Client: One arginine on the target catches my eye: a positive charge on a loop, facing the binder's second helix. The target is the HTH LytTR-type domain-containing protein from Gammaproteobacteria, and the sequence here may be only one domain of it. The binder is a 94-residue minibinder.

Target: MGSMRRNIIAVKTRPGEVRFVAVASIERVEAFGNYVKIHFGNERVLHRATLSDMEEILDDRFIRIHRSHIVKREHLRKLLSELGRYQEVELADETVLPLGGNYKRQLMLEVGL
Starting design: GIFDKSSRELVDIVKEIVKEELFELKGLDVSDVDVEVPDFDEPDVKLGIKATVVYGNLTLEVTVFFKEDVSEEELEKTVRENVKRRLKDWEEEQ

The two are predicted to dock like this:
């Protein structure tokens, strides 16, 4: 059963075209209105889904850090504190994203803090 | 489809949908819904519609995007679904 949950995501990119995105290549997923924006390599695509839908599809390589952001764990680089509270996450590519209050405890447990 | 409608028509349609949905979900009588059809710097998006509601301490921002033309019925469904989702998010953050 190893890593066989899902290896690709089919994304409708334009009329008559479906693009296959390798789950292993995904770096993060962010909410974008009625879509999610999937970031992989130097590319991004818009997929008709909610972040909750994506949470069910993506495996334990990924963690939700905000109502609007799911990130790949291996891309986490720093937790940033401001005014005595952790409020942001910095990724390996120096992207800074908000850490939602409802998501902080799960992140702390998963990274051993 | 909705791509044939003017920005003014779309604004008026979405204002009414948002007002109706908030009334149906929570009984809110919202009179001020700010709706715009902004230019989104996203190549795949053909149309984006942004609705902002401030009602007492409630602040909602609902944005819907379309990559292809849809019916007014599908516009309504999409807007209602996203109002509901944003309201739930707001409630959970309180």
């Amino acid at each position: 059963m190893g890593s066989m949950r899902r290896n690709i995501i089919a994304v409708k990119t334009r009329p008559g075209e479906v693009r296959f995105v390798a789950v292993a290549s995904i770096e993060r997923v962010e909410a974008f209105g009625n879509y999610v924006k999937i970031h992989f390599g130097n590319e991004r695509v818009l997929h008709r889904a909610t972040l909750s839908d994506m949470e069910e599809i993506l495996d334990d390589r990924f963690i939700r850090i905000h109502r609007s952001h799911i990130v790949k764990r291996e891309h986490l680089r720093k937790l940033l504190s401001e005014l005595g509270r952790y409020q942001e996450v910095e990724l390996a590519d120096e992207t800074v994203l908000p850490l939602g209050g409802n998501y902080k405890r799960q992140l702390m447990l998963e990274v051993g803090l | 489809g909705i791509f044939d409608k003017s920005s003014r028509e779309l604004v008026d349609i979405v204002k009414e949908i948002v007002k109706e949905e908030l009334f149906e979900l929570k009984g809110l009588d919202v009179s001020d819904v700010d709706v715009e059809v902004p230019d989104f710097d996203e190549p795949d998006v053909k149309l984006g519609i942004k609705a902002t509601v401030v009602y007492g301490n409630l602040t909602l921002e609902v944005t819907v995007f379309f990559k292809e033309d849809v019916s007014e019925e599908e516009l309504e469904k999409t807007v209602r679904e996203n109002v509901k989702r944003r309201l739930k998010d707001w409630e959970e953050e309180q």

Which arginine is it, and what surrounds it?

Consultant: It is the target's R67. In the starting design, the binder's E93 forms a salt bridge with it and D89 rests against it, both from helix 2. Further along that helix, R85 sits against the target's T50, T78 against N34, and E74 pairs with R48. The binder's loops and strand 3 cover a second area: E42 lies on the target's F32 and L46 while pairing with K37 and R44, F65 sits among F32, G33 and Y35, and K67 reaches Y35 and L46. LytTR domains typically bind DNA. Every structure here is a model, and every effect on binding is computed from such models, not measured.

Client: Take T78A first, on helix 2. How does that variant do?

Consultant: Predicted affinity falls, so the starting design remains the running best. T78 lies against the target's N34, and the model cannot place A78 with any confidence. Alanine is smaller and has no hydroxyl, so a likely reason is that it offers N34 less to rest on.

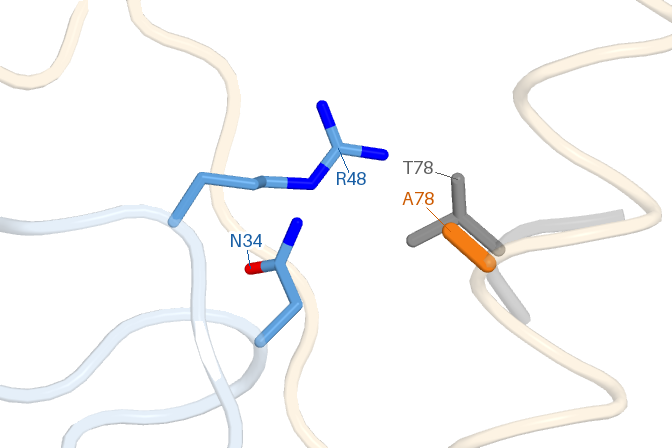
T78A on the binder, with the old side chain in gray, the new one in orange and the target's N34 and R48 in blue. Dashes in these pictures mark polar contacts in a single prediction; the description keeps to bonds found in a majority of the models.

Client: And V64H, on strand 3?

Consultant: This mutation is computed to be strongly unfavorable, and the running best is unchanged. V64 only grazes the target's N34, and H64 has no reliable placement. So little contact is at stake that the contacts alone don't explain a large drop. Histidine is bulkier than valine, and poor fit is one possible cause.

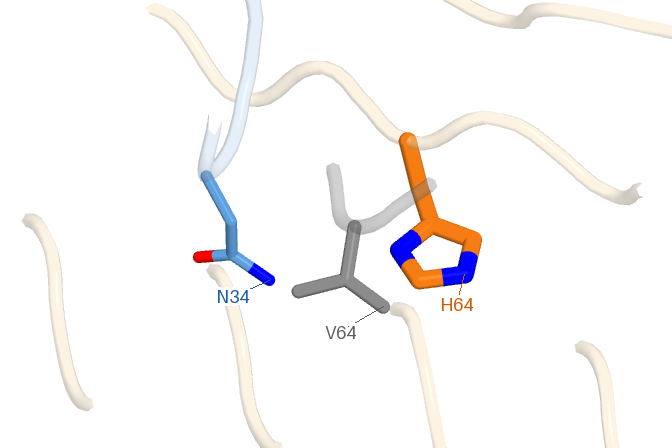
V64H on the binder, shown with the target's N34.

Client: What about two charge reversals together, E42R/E74R, one in a loop and one on helix 2?

Consultant: The modelled interaction gets much weaker, and the pair is not kept. E42 lies against the target's F32 and L46 and forms salt bridges with K37 and R44; E74 forms one with R48. Neither new arginine is placed confidently. The probable trouble is charge, since each swap sets a positive side chain before positive target residues. The variant can't say which mutation costs more.

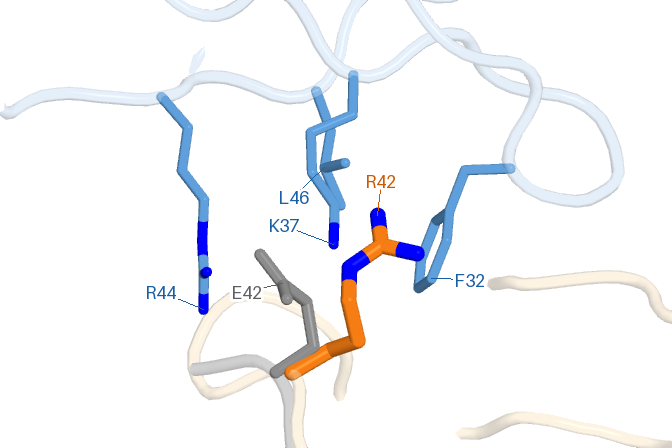
E42R laid onto the earlier design's pose, with the target's F32, K37, R44 and L46.

Client: K67M, then. That loop lysine would lose its charge.

Consultant: It is expected to enhance affinity by a large margin, and it becomes the running best. The side chain of K67 hydrogen-bonds to the backbone of the target's K12, T13 and L46, and also covers Y35 and L46. M67 gives up those hydrogen bonds but keeps the contact with Y35 and L46. Elsewhere, the binder's D44 gains a salt bridge with the target's R14, and N82 now touches N34. An uncharged, nonpolar side chain probably suits Y35 and L46 better than a lysine does.

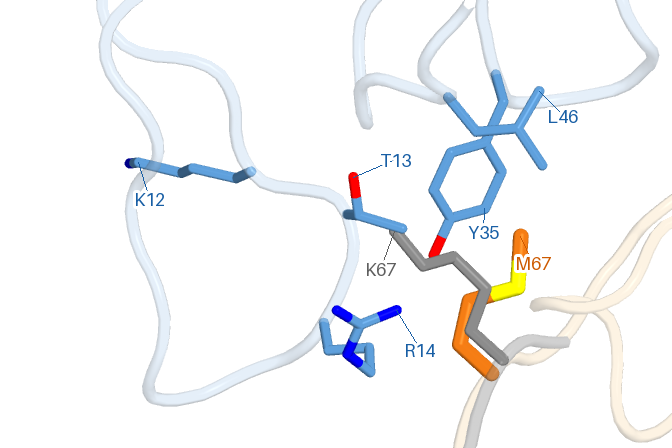
K67M on the binder, with the target's K12, T13, R14, Y35 and L46.

Client: With M67 in place, consider E68D/E93R: a shorter acid in the loop and a reversed charge on helix 2.

Consultant: Predicted affinity falls, and the M67 design stays in front. E68 sits against the target's P15, while D68 makes only slight contact with R14 and P15. E93 loses its salt bridge with R67, leaving R93 near another arginine. The backbone hydrogen bond from the binder's E92 to the target's N102 also disappears. Repulsion at R67 is a plausible cause, but the two mutations are not separated here.

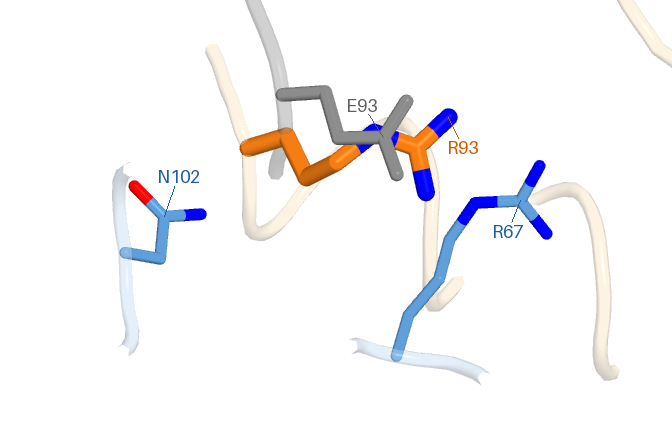
E93R on the binder, from the variant that also carries E68D, with the target's R67 and N102.

Client: So what does E93R do alone?

Consultant: It is computed to be unfavorable by itself, and is not carried forward. The salt bridge with the target's R67 again gives way to two neighboring positive charges, which likely repel. The binder also loses D44's salt bridge with R14, D89's contact with R67 and E92's backbone hydrogen bond to N102. E93R is therefore enough for a clear loss without E68D, whose own effect remains unknown.

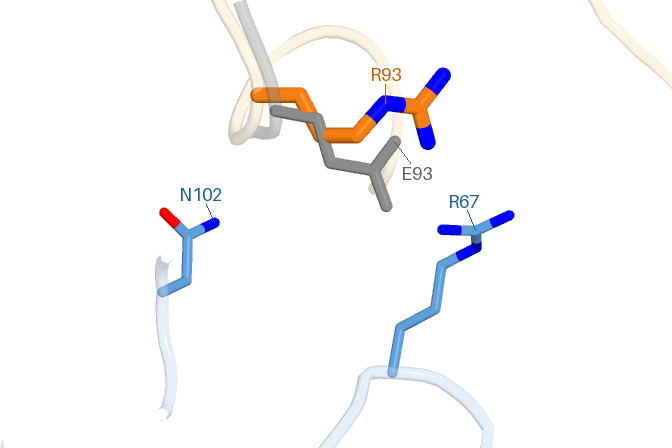
E93R as a single mutation on the binder, with the target's R67 and N102.

Client: Now T63I/M67K, which puts the lysine back and adds a greasier residue on strand 3.

Consultant: The modelled interaction gets much weaker, so M67 stays. K67 recovers one side-chain hydrogen bond, to the backbone of the target's T13, and still touches Y35, but it no longer covers L46. D44's salt bridge with R14 and E68's contact with P15 are lost too. Residue 63 merely skims G33 and N34 either way. The drop agrees with the earlier gain from K67M, though T63I may contribute.

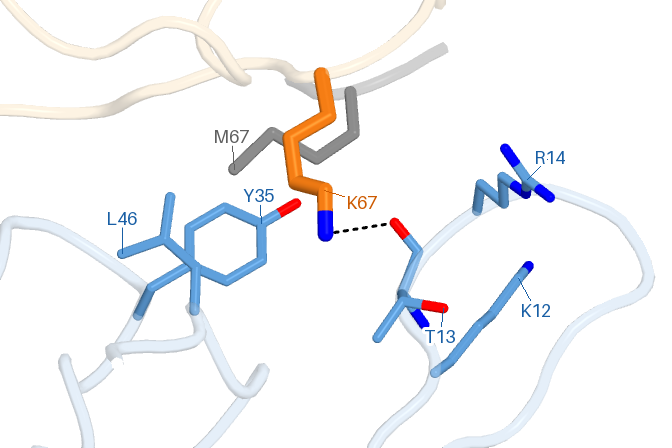
M67K on the binder, with the target's K12, T13, R14, Y35 and L46.

Client: Would a small polar residue do at 93? I mean E93S.

Consultant: No, this one is expected to reduce affinity, and E93 is retained. S93 makes no lasting contact with the target, so the salt bridge with R67 is gone. D89 also leaves R67, and E92 loses its backbone hydrogen bond to N102. The binder's T78 gains a hydrogen bond to the target's R48, which evidently doesn't compensate. Loss of negative charge beside R67 is the simplest explanation, as serine brings no positive charge to repel it.

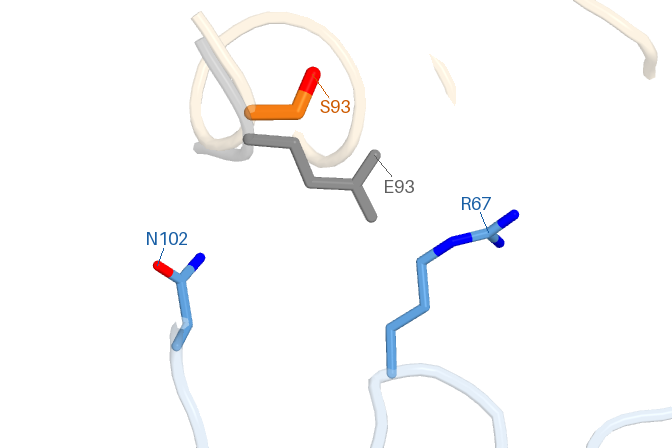
E93S on the binder, with the target's R67 and N102.

Client: Next, V64R/E93A, on strand 3 and helix 2.

Consultant: Predicted affinity falls sharply, and the running best holds. Neither R64 nor A93 is placed with confidence. V64 offered only a light touch on the target's N34, whereas E93 supplied the salt bridge with R67. Losing that charge probably hurts, and arginine's bulk may hurt at 64, but the variant doesn't divide the loss between them.

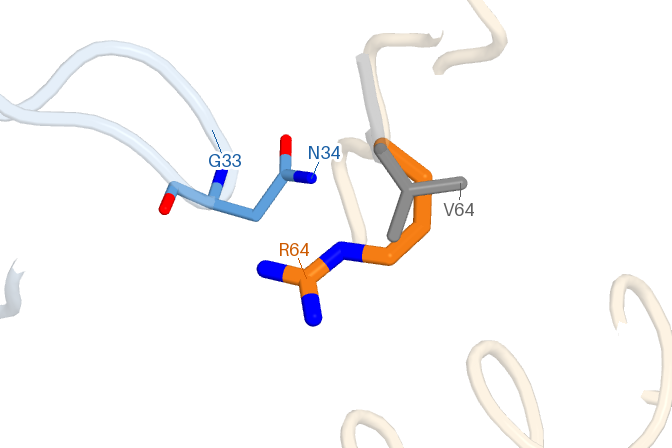
V64R on the binder, with the target's G33 and N34.

Client: What if a positive residue on helix 2 turns negative, as in R86E?

Consultant: That is computed to be favorable, and E86 joins M67 in the running best. R86 has only a marginal contact with the target's G33. E86 instead forms a salt bridge with R67, and D89 gains one as well, alongside E93's. The likely reason is simple: opposite charges now meet where the binder had carried a positive one.

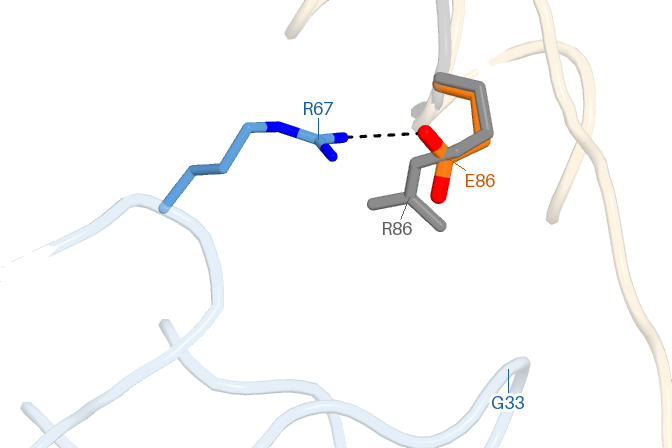
R86E on the binder, with the target's G33 and R67.

Client: V45F would put a large aromatic in the loop near the target's strands. Does it help?

Consultant: Predicted affinity is about unchanged, so V45 is kept. V45 touches the target's F32; F45 reaches F32, Y35 and L46. E42 also gains contact with K37, and M67 with P15, while D44 loses its contact with T13. The contacts look richer on balance, and they don't explain why there is no gain.

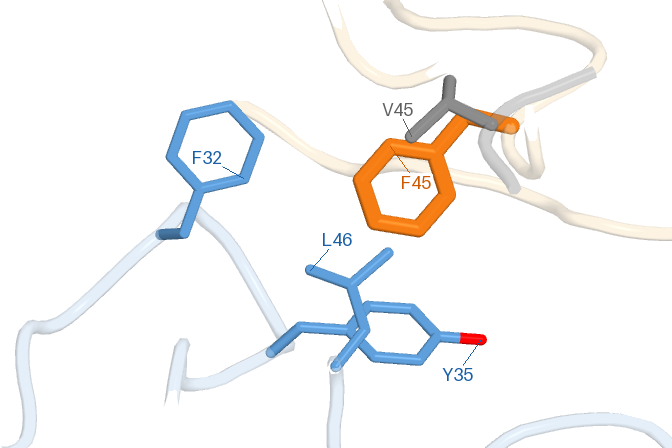
V45F on the binder, with the target's F32, Y35 and L46.

Client: And D89K, back on helix 2?

Consultant: The modelled interaction gets much weaker, and the mutation is dropped. D89 both lies against the target's R67 and forms a salt bridge with it. K89 instead places a second positive charge nearby, so repulsion is the natural inference.

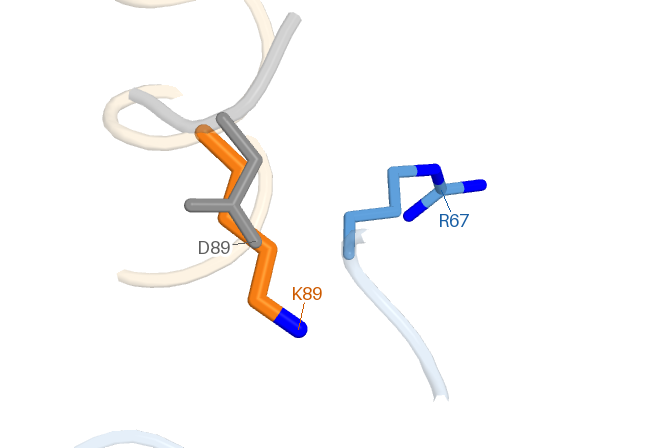
D89K on the binder, with the target's R67.

Client: E42 has only been tested alongside another mutation. What does E42G show?

Consultant: It is expected to reduce affinity greatly, so E42 stays. The glutamate touches the target's F32 and pairs with K37 and R44; G42 has no stable contact at all. M67 picks up the target's T13, but D44 loses it. With no side chain, glycine can't supply the negative charge that K37 and R44 appear to favor. This variant shows that position 42 matters by itself.

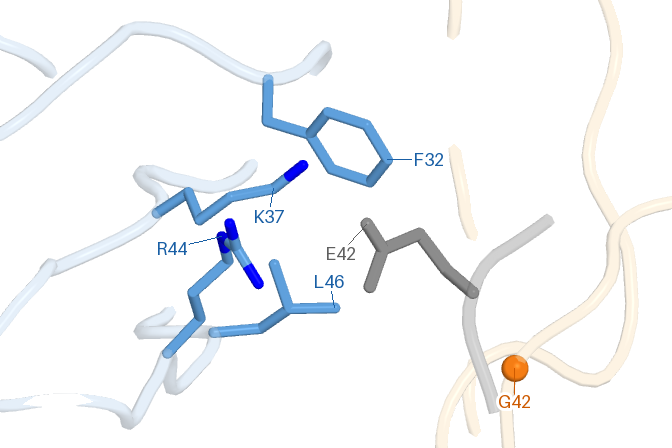
E42G on the binder, with the target's F32, K37, R44 and L46.

Client: D44R/E93K changes two acids to bases, one in the loop and one on helix 2.

Consultant: This pair is computed to be strongly unfavorable, and the running best is unmoved. The binder's D44 touches the target's T13 and pairs with R14. Its replacement turns to other target residues: the side chain hydrogen-bonds to the backbone of the target's R44 and rests on V45 and L46. The binder's E42 also gains contact with L46. Meanwhile, K93 sits near R67 with the same charge. Lost charge pairing probably outweighs the new contacts, but the shares of the two mutations are unknown.

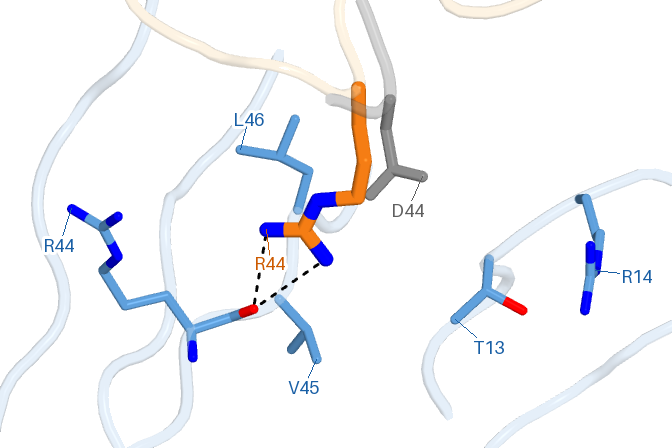
D44R on the binder, with the target's T13, R14, R44, V45 and L46.

Client: Then E86S/E93M, both on helix 2.

Consultant: Predicted affinity falls by a large amount, and both glutamates remain. Each forms a salt bridge with the target's R67. S86 finds no lasting contact, and M93 rests against R67 without any charge to offer. Contact without charge seems a poor substitute here, though the variant tests the two changes only together.

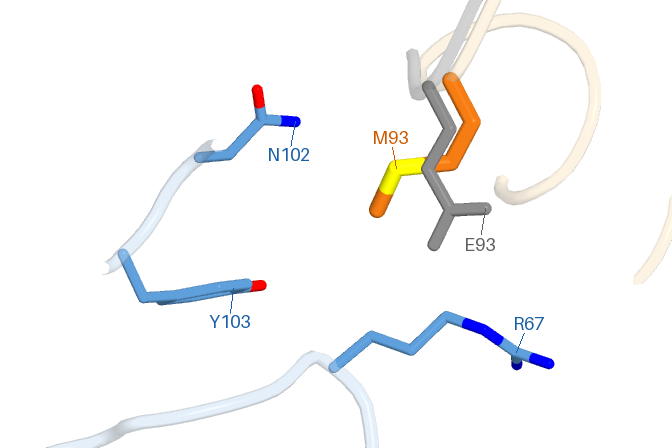
E93M on the binder, with the target's R67, N102 and Y103.

Client: How about V11A/D89Y, with one change on helix 1 and an aromatic on helix 2?

Consultant: The modelled interaction gets stronger, and both mutations enter the running best, beside M67 and E86. Residue 11 has no lasting contact with the target before or after. D89 gives up its salt bridge with R67, but Y89 still lies against R67 and hydrogen-bonds to the target's R64. Tyrosine is neutral and can both stack its ring and hydrogen-bond, which may suit this spot. The new contacts are all at 89, yet V11A was never tested apart, so the credit stays shared.

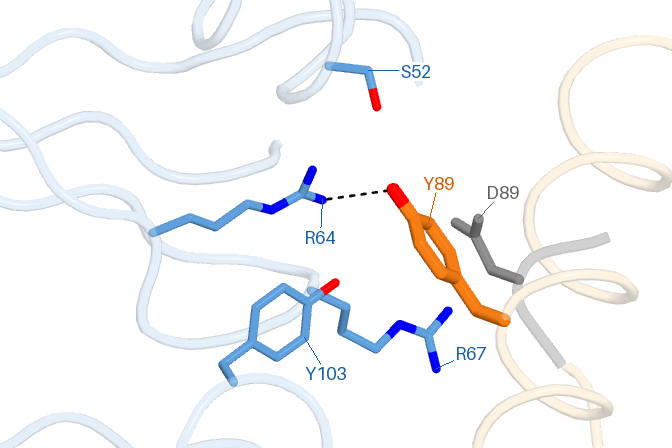
D89Y on the binder, with the target's S52, R64, R67 and Y103.

Client: V64F is a greasy choice for strand 3. Any better?

Consultant: It is computed to be unfavorable, so V64 stays. Both valine and phenylalanine make only slight contact with the target's N34, so the contacts don't account for the loss. Phenylalanine is nonpolar, which means polarity can't be the whole problem at 64. Excess size remains a possible one.

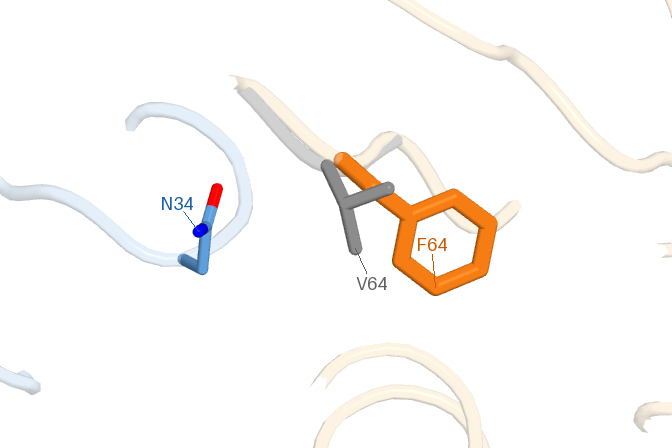
V64F on the binder, with the target's N34.

Client: And E68W, in the loop beside it?

Consultant: This leaves predicted affinity essentially level, and E68 is kept. E68 touches only the target's P15, while W68 spreads over K12, T13, R14 and P15. In exchange, D44 loses both its contact with T13 and its salt bridge with R14. The new coverage may simply be offset by that loss.

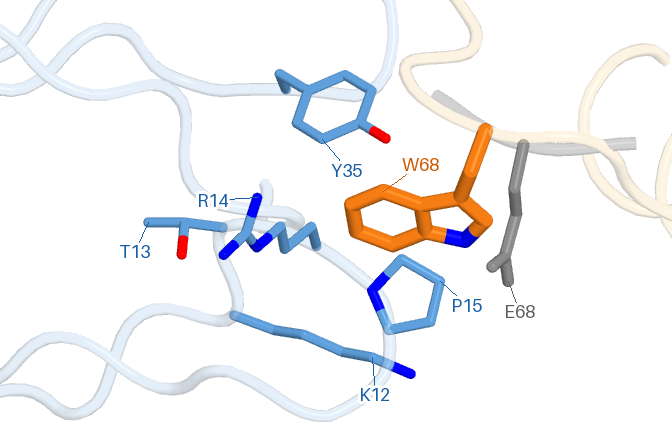
E68W on the binder, with the target's K12, T13, R14, P15 and Y35.

Client: What of F65T, in the middle of strand 3?

Consultant: Predicted affinity falls heavily, and F65 is retained. The phenylalanine covers the target's F32, G33 and Y35, and its backbone hydrogen-bonds to N34. T65 keeps that backbone bond and adds another hydrogen bond to N34, but of the three it still covers only F32. New contacts appear from the binder's F40 to F32, E42 to K37 and T63 to G33, while D44 leaves T13 and N82 leaves N34. Losing the large aromatic surface is the likely cost.

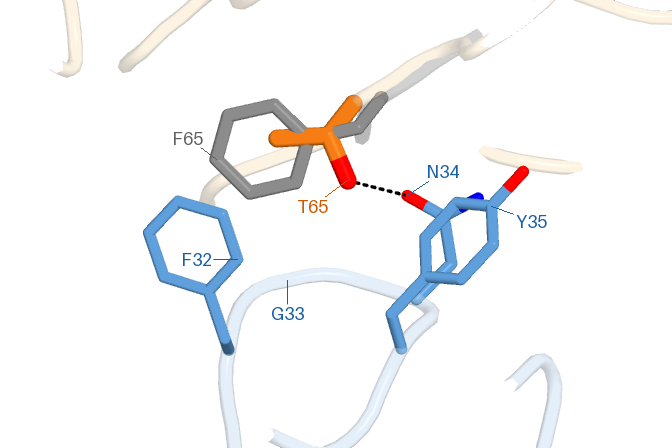
F65T on the binder, with the target's F32, G33, N34 and Y35.

Client: Where does the running best end up?

Consultant: It is the starting design plus V11A, K67M, R86E and D89Y, and its predicted affinity is far above the start's. The model is confident of this interface, though real binding is untested.

Final design: GIFDKSSRELADIVKEIVKEELFELKGLDVSDVDVEVPDFDEPDVKLGIKATVVYGNLTLEVTVFFMEDVSEEELEKTVRENVKRELKYWEEEQ

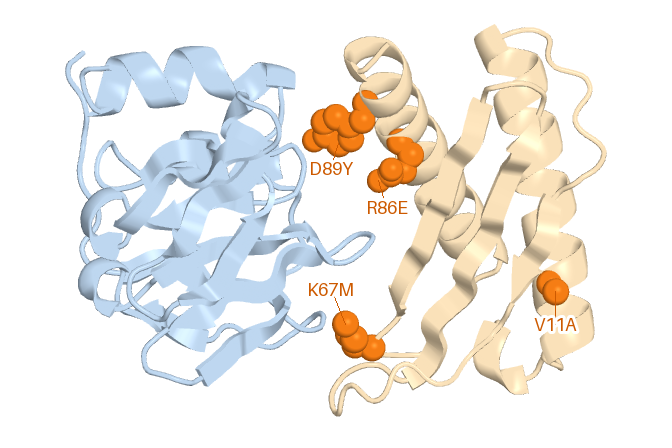
The whole final complex, with the target in pale blue, the binder in pale orange and the side chains that differ from the start as orange spheres.

Client: So what does this target want from a binder?

Consultant: The predictions favor negative charge facing the target's R67. E93 fares worse in every replacement tried, alone or in company, and E86 helps where an arginine had been. Position 89 is different: tyrosine does well there, albeit tested with V11A, while lysine does badly. Acid is also favored at 42, facing K37 and R44. D44 opposite R14 and E74 opposite R48 fit the same pattern, but were changed only alongside other residues.

The other need is nonpolar surface. The predictions favor a large aromatic at 65, against F32, G33 and Y35, and methionine over lysine at 67, against Y35 and L46. On strand 3, valine at 64 is best left alone, since histidine and phenylalanine each lose ground, as does arginine paired with E93A. T78 is preferred to alanine beside N34. Larger aromatics at 45 and 68 add contacts without a predicted gain, so more contact is not a goal in itself. Above all, avoid placing positive side chains against the target's arginines and lysines.